User: How can a helical binder cover a surface where greasy side chains and exposed backbone lie among charges of both signs? The target is the ribosome maturation factor RimM from Clostridiaceae, and the binder is a 91-residue minibinder.

Target sequence: MKEYLTIGEITKPHGVVGEVKVFPLTDDLERFRNLKNVLIDGKEVKVLEVKLLTDRAVLKLDGINTVEAADRLRGKTLEVRRKDAVKLEKDAYFVEDLKGCRVFDTEGKDLGEIYDVIATGSNDVYWIREPKELLIPALKTIVKEVDVESLRVVIAPVREWSYED

Starting binder: SGRLTEAEKEAYLPLLVKGLGLAALEKLVKYRMLELMDKVQSGELSFEEYQRAMGQLARAYERKRRERRERERRGETSPEDEEDERLYREQ

Modelled complex:
Amino acid sequence: MKEYLTIGEITKPHGVVGEVKVFPLTDDLERFRNLKNVLIDGKEVKVLEVKLLTDRAVLKLDGINTVEAADRLRGKTLEVRRKDAVKLEKDAYFVEDLKGCRVFDTEGKDLGEIYDVIATGSNDVYWIREPKELLIPALKTIVKEVDVESLRVVIAPVREWSYED
Amino acid sequence: SGRLTEAEKEAYLPLLVKGLGLAALEKLVKYRMLELMDKVQSGELSFEEYQRAMGQLARAYERKRRERRERERRGETSPEDEEDERLYREQ
């Protein structure tokens, strides 16, 4: 598993005191709520305050105190060390850990790698593009096993897929 | 018929997505996924048709997300960005 997780990108200054608006690159904005530190260009930066908007985070970073300083960070990504990441509930996974997992069905058919995950707030969609496009609803009736350490996911054969609430 | 076919929905998707913000598009992906799965299970829709429809949605979502990220980086605003800001203020 990766030692560092990318969680967002700084897109613009926010306000006049050096806050930055962050586009989330993680599947859940709540991951930002209790951040104390992030890495920017490999350097640790203390997070002094977090505000959550509907679909963005706003961070006050230690040492970034002007609009000009915040603007110079535009385009930079935020990373966290895995040990400092928000603790996940049992059977929850970071999107970055799922990307690149090899997917098989329970009959051993190799379906390809997860290219991306579409977060919908409840049931995510695992997206395989090659060799044949497959959009996999992340439902208990479909996703049987996830092992992000060995980069392996097992799903029910497509013919067995069923919807459950 | 009185309802749009899946082919007609495919033809309309680019126009529909043009007017949606990211939050609305995420909801659309969720509800369309549930609808399409129900149709596959009932036999109304083939699995290949499910994959075609979901693939189109996924690509539309990826493009819209990237375009919004780039507009913000350039300091630009679009009508869907304004709608997301309005919804935020109402919460």

Advisor: It has to cover the nonpolar patches while giving buried polar groups suitable partners. In the starting model, binder helices 2 and 3 lie over the target's Val125, Trp127, Leu135 and Pro137, while the far end of helix 3 and helix 4 meet a more charged region around its Glu9, Asp55 and Arg56. All structures and binding effects here are computed, not measured.

User: The first variant changes binder tyrosine 31 to phenylalanine. What does that do?

Advisor: Tyr31, in helix 2, has no lasting contact with the target. The variant is predicted to bind better and becomes the current lead. Phe31 makes no lasting contact either, so the interface does not explain the gain.

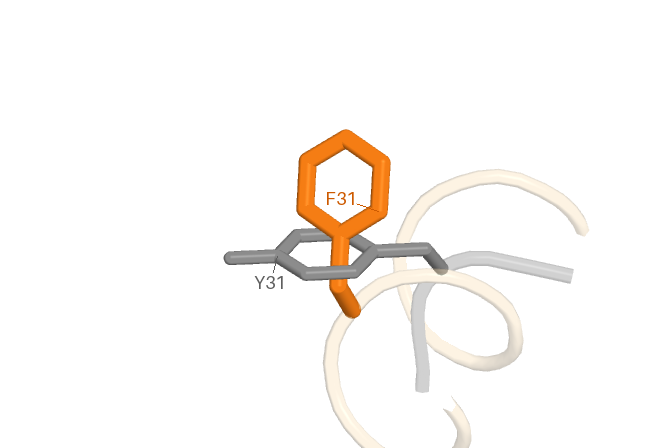
Tyrosine 31 to phenylalanine, with the old side chain gray and the new one orange; target residues, blue in these close-ups, are too distant to appear here. Each close-up shows one of several predicted models, with close polar atoms joined by dashes; some don't hold up in repeat predictions, and the text doesn't count them.

User: With Phe31 kept, what about methionine 54 to leucine?

Advisor: Met54, in helix 3, rests against the target's Val125 and Leu135. This variant scores below the current lead. Leu54 touches only Leu135, and binder Phe47 loses the target's Trp161, although binder Glu85 gains a salt bridge to its Lys12. Leucine is nonpolar too, but shorter and branched, so it probably cannot span the same patch.

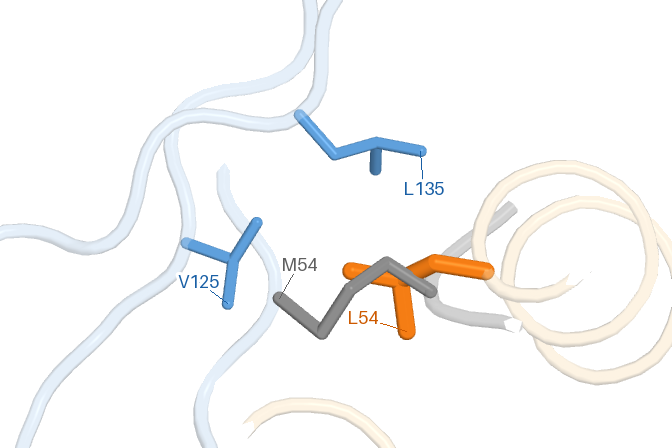
Methionine 54 to leucine, beside target Val125 and Leu135.

User: And glutamine 51 to lysine?

Advisor: Gln51, in helix 3, hydrogen-bonds to the target's backbone at Glu133 and Leu135 and leans on Leu134. The mutation is predicted to be severely damaging. No reliable binding arrangement emerges, so the lysine's contacts cannot be described. An amide can both donate and accept hydrogen bonds, whereas lysine only donates and brings a charge, which may suit this stretch of backbone poorly.

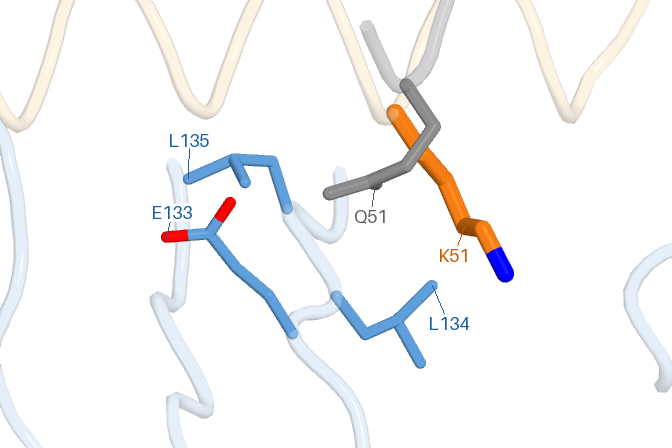
Glutamine 51 to lysine, with the variant overlaid on the earlier design's pose, near target Glu133, Leu134 and Leu135.

User: Next door, how does tyrosine 50 to phenylalanine fare?

Advisor: Tyr50 hydrogen-bonds to the backbone of the target's Leu135 and lies against Leu135, Pro137 and Trp161. The change is predicted to be tolerated, with no real gain, so Tyr50 stays. Phe50 retains only Pro137, while binder Gln51 settles against Leu135 and Met33 against the target's Thr120. The hydroxyl appears dispensable, perhaps because other contacts compensate.

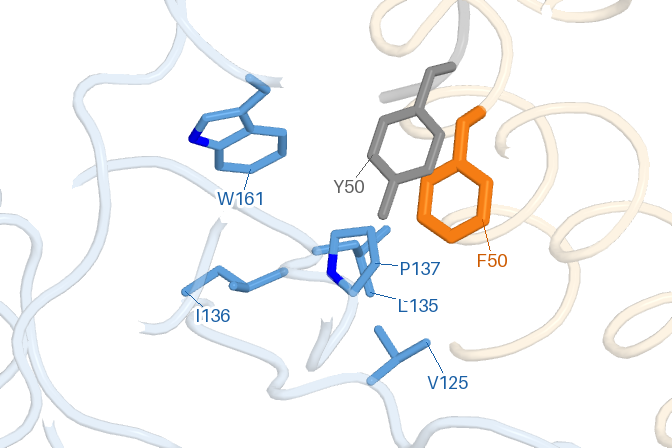
Tyrosine 50 to phenylalanine, with target residues including Leu135, Pro137 and Trp161.

User: What happens with lysine 30 to histidine?

Advisor: Lys30, in helix 2, lies along the target's loop at Ala119 and Thr120. The variant scores about level with the current lead and is not kept. His30 hydrogen-bonds to Thr120 and also touches Ser122 and Asn123. This loop seems to accept either side chain, and the added contacts bring no computed benefit.

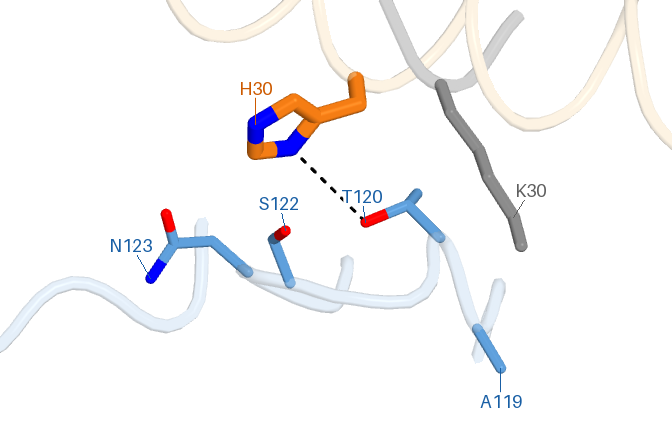
Lysine 30 to histidine, beside target Ala119, Thr120, Ser122 and Asn123.

User: How about alanine 23 to arginine?

Advisor: Ala23, in helix 2, only grazes the target's Thr54 and Asp55. The mutation is expected neither to help nor to hurt, and Ala23 remains. Arg23 is just as loosely engaged and forms no salt bridge with Asp55. Having an opposite charge nearby is apparently not enough.

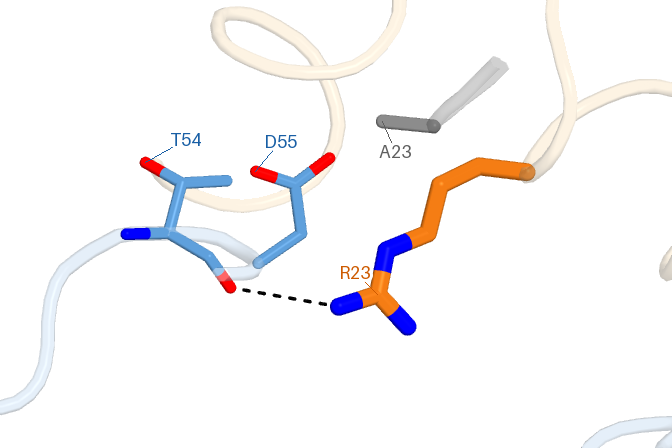
Alanine 23 to arginine, near target Thr54 and Asp55.

User: Back at position 54, what does methionine to glutamine do?

Advisor: Met54 is the side chain covering the target's Val125 and Leu135. With glutamine, the design is predicted to bind far worse. Gln54 merely brushes Leu135 and Ser162, and the binder moves on the target. Binder Lys30 and Met37 lose the target's Thr120 and Pro137, respectively, and Tyr50 loses its backbone hydrogen bond. Together with leucine, this suggests that the site needs both reach and nonpolar character.

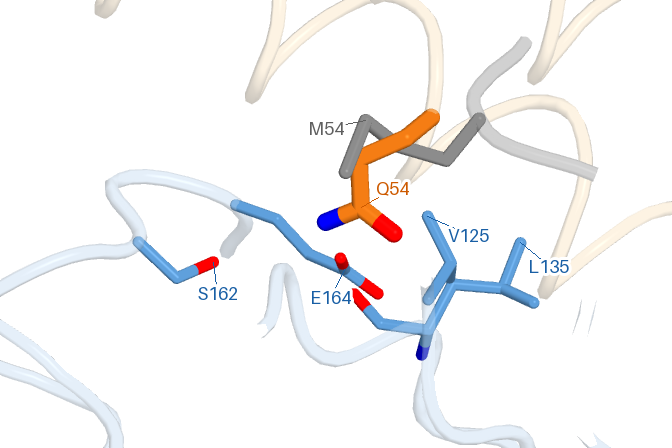
Methionine 54 to glutamine, with target Val125, Leu135, Ser162 and Glu164.

User: And glutamate 62 to alanine?

Advisor: Glu62, in helix 3, lies against the target's Tyr115 and Trp127, hydrogen-bonds to Tyr115 and forms a salt bridge with Arg129, though the negative Asp116 is close. The mutation is computed to be strongly unfavorable. Ala62 keeps only Trp127, and the binder sits differently. Losing the polar links and some aromatic contact probably outweighs any relief from repulsion by Asp116.

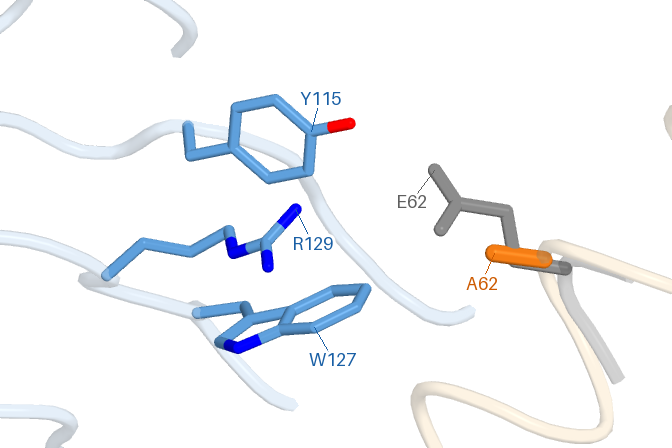
Glutamate 62 to alanine, beside target Tyr115, Trp127 and Arg129.

User: What about glutamine 41 to asparagine?

Advisor: Gln41, in helix 2, touches the target's Leu139 and Tyr163, and its backbone hydrogen-bonds to that of Tyr163. This variant scores far below the current lead. The binder is displaced, with Asn41 bonding to the target's Ser122 instead and binder Gln51 losing its hold on Leu134 and the Leu135 backbone. The amide is the same, so the shorter reach is a likely cause.

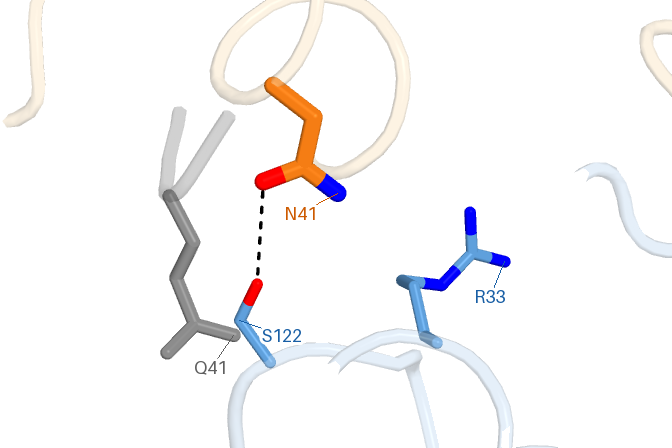
Glutamine 41 to asparagine, with the old binder overlaid on the new pose, near target Arg33 and Ser122.

User: What comes of changing glutamate 72 to arginine?

Advisor: Glu72, late in helix 3, touches the target's Thr11 and Arg56, with a hydrogen bond to the former, a salt bridge to the latter and a backbone hydrogen bond to Arg74. The reversal is predicted to be tolerated, but is no improvement and is set aside. Arg72 still touches Thr11 and now puts a positive charge near Arg56. Binder Arg65 loses the target's Phe23 and Pro24, while helix 2 gains contacts. The salt bridge seems not to be essential.

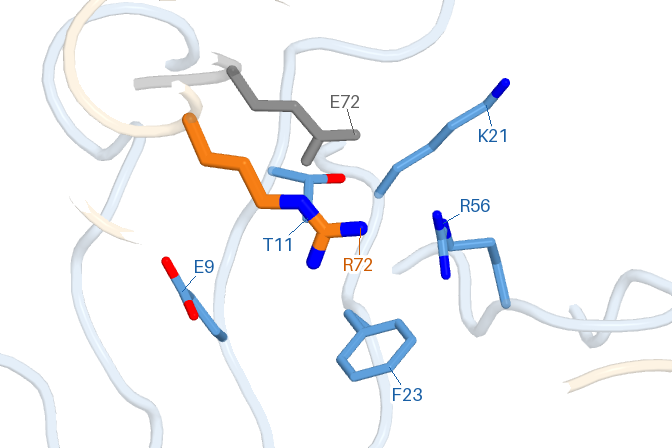
Glutamate 72 to arginine, with target residues including Thr11 and Arg56.

User: And glutamate 72 to aspartate?

Advisor: The same glutamate, with its links to the target's Thr11, Arg56 and Arg74, is shortened this time. The mutation is predicted to be advantageous, and the current lead now carries Phe31 and Asp72. Asp72 keeps the Thr11 contact and the Arg56 salt bridge but drops the hydrogen bonds to Thr11 and Arg74. Since arginine was neutral, compact size may matter more than charge, though the contacts do not establish why.

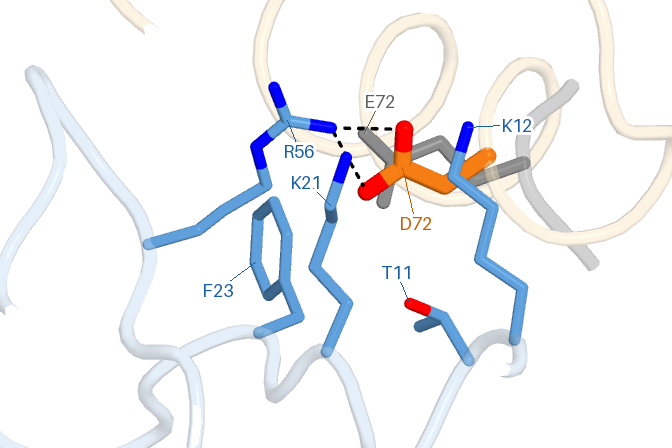
Glutamate 72 to aspartate, with target residues including Thr11, Lys12 and Arg56.

User: From that lead, what does tyrosine 88 to arginine do?

Advisor: Tyr88, in helix 4, nestles among the target's His14, Glu19, Lys51 and Val58 and hydrogen-bonds to Glu19. The change is expected to hurt. Arg88 gives up these interactions and brings its positive charge near Lys51. A new salt bridge from binder Asp81 to the target's Lys21 does not make up for it, suggesting that a neutral ring fits this site better.

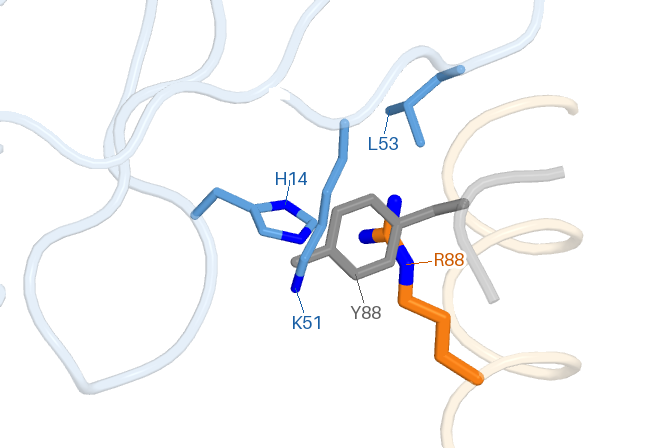
Tyrosine 88 to arginine, with the old binder overlaid on the new pose, near target His14, Lys51 and Leu53.

User: How does arginine 68 to proline fare?

Advisor: Arg68, in helix 3, forms a salt bridge with the target's Asp55 and lies against Phe23 and the similarly charged Arg56. The proline variant is predicted to bind worse. Pro68 touches only Arg56, and binder Arg65 also loses Phe23. Proline lacks a backbone NH and can distort a helix, so the cost could come from the fold as well as the lost contacts.

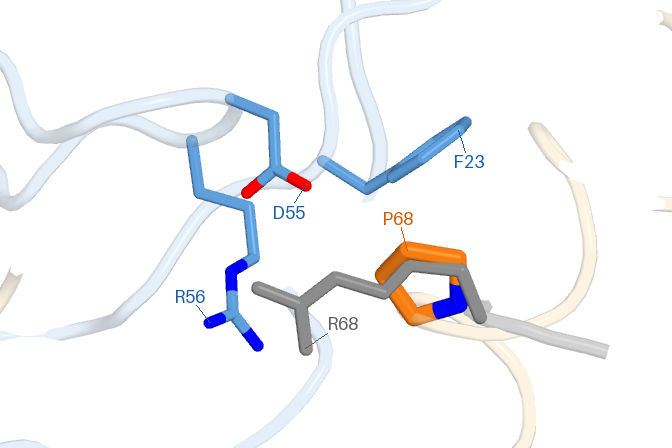
Arginine 68 to proline, beside target Phe23, Asp55 and Arg56.

User: What about glutamate 62 to arginine?

Advisor: Glu62 meets the target's Tyr115 and Trp127 and pairs with Arg129, close to Asp116. This mutation is computed to be unfavorable. Arg62 preserves the aromatic contacts and the Tyr115 hydrogen bond, and pairs with Asp116 in place of Arg129. Binder Leu34 and Gln41 lose contacts farther away. A long polar side chain seems to retain much of what alanine loses, but the two salt bridges do not appear interchangeable.

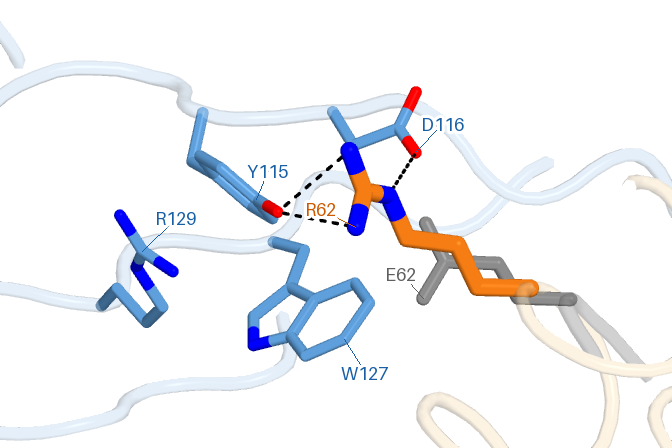
Glutamate 62 to arginine, among target Tyr115, Asp116, Trp127 and Arg129.

User: And glutamine 91 to serine?

Advisor: Gln91, the binder's last residue, touches the target's Lys51 and Leu52 and hydrogen-bonds to the Leu52 backbone. The variant scores much the same as the current lead, which keeps Gln91. Ser91 touches only Lys51. Chain ends are often mobile, which may be why the lost bond counts for little.

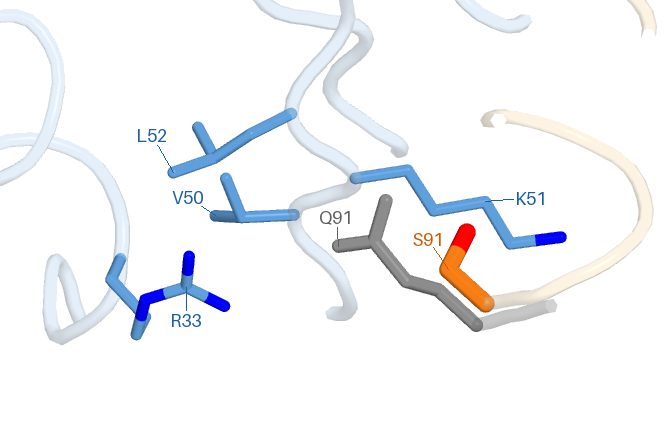
Glutamine 91 to serine, with target residues including Lys51 and Leu52.

User: What does glutamine 41 to asparagine do with Asp72 present?

Advisor: In this lead, Gln41 keeps its contacts with the target's Leu139 and Tyr163 and also makes hydrogen bonds to Thr141 and Tyr163. The variant scores below the current lead, though by less than before. Asn41 only skims Ser162 and Tyr163, and binder Leu34 loses the target's Thr120 and Ser122. Both backgrounds point to a need for glutamine's length.

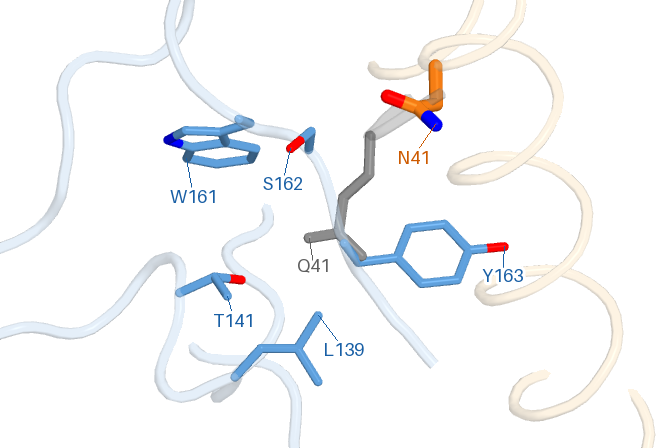
Glutamine 41 to asparagine, with target residues including Leu139, Thr141, Ser162 and Tyr163.

User: How about glutamate 80 to aspartate?

Advisor: Glu80, in helix 4, sits near the target's Asp55, another negative charge. Shortening it is computed to be neutral, and it is not adopted. Asp80 remains near Asp55, so any repulsion probably persists.

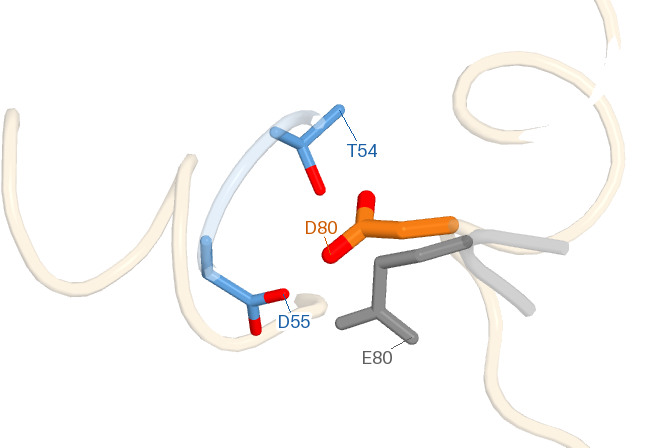
Glutamate 80 to aspartate, near target Thr54 and Asp55.

User: And valine 40 to tyrosine?

Advisor: Val40, in helix 2, has only glancing contact with the target's Trp161 and Ser162. The variant is predicted to bind about as well as the current lead, so Val40 stays. Tyr40 presses against both residues, but binder Tyr50 loses Trp161 and Gln41 loses contacts with the target's Thr141 and Tyr163. The larger ring seems to trade one set of contacts for another.

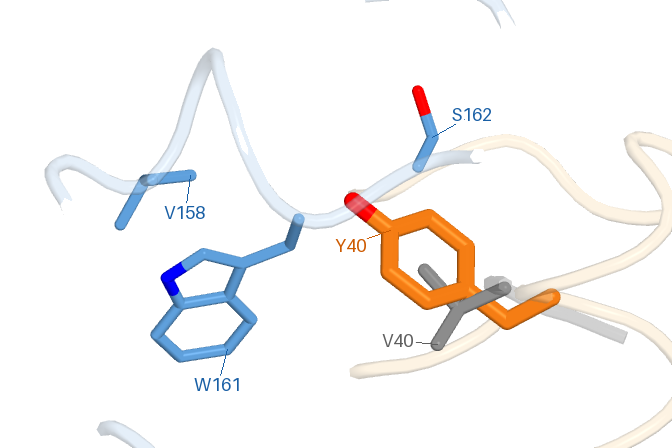
Valine 40 to tyrosine, beside target Val158, Trp161 and Ser162.

User: Which design comes out best, and what does this target want?

Advisor: The best combines tyrosine 31 to phenylalanine with glutamate 72 to aspartate. It is predicted to bind far better than the start, with a confidently modelled interface.

Final binder: SGRLTEAEKEAYLPLLVKGLGLAALEKLVKFRMLELMDKVQSGELSFEEYQRAMGQLARAYERKRRERRERDRRGETSPEDEEDERLYREQ

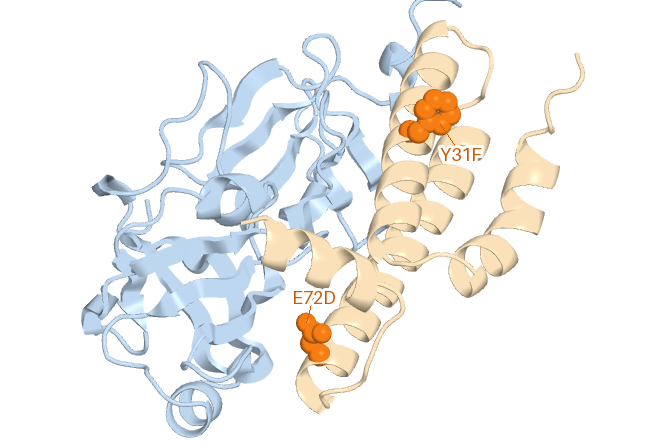
The final complex, with the target pale blue, the binder pale orange and the side chains that differ from the start as orange spheres.

The predictions favor a long, flexible, nonpolar side chain at binder position 54, over the target's Val125 and Leu135. They favor glutamine at 51, for the backbone of the target's Glu133 and Leu135, and at 41, to reach its Leu139, Thr141 and Tyr163. Glutamate at 62 suits the target's Tyr115, Trp127 and Arg129, arginine at 68 suits its Phe23 and Asp55, and tyrosine at 88 suits the site between its Glu19 and Lys51.

Phenylalanine at 31 and aspartate at 72 are favored too, though neither gain comes with added target contacts. Binder positions 23, 30, 40, 50, 80 and 91 accept the substitutions tried. The predictions argue against shortening the side chain at 41 or 62, leucine or a polar amide at 54, positive charge at 51, 62 or 88, and proline at 68 within helix 3.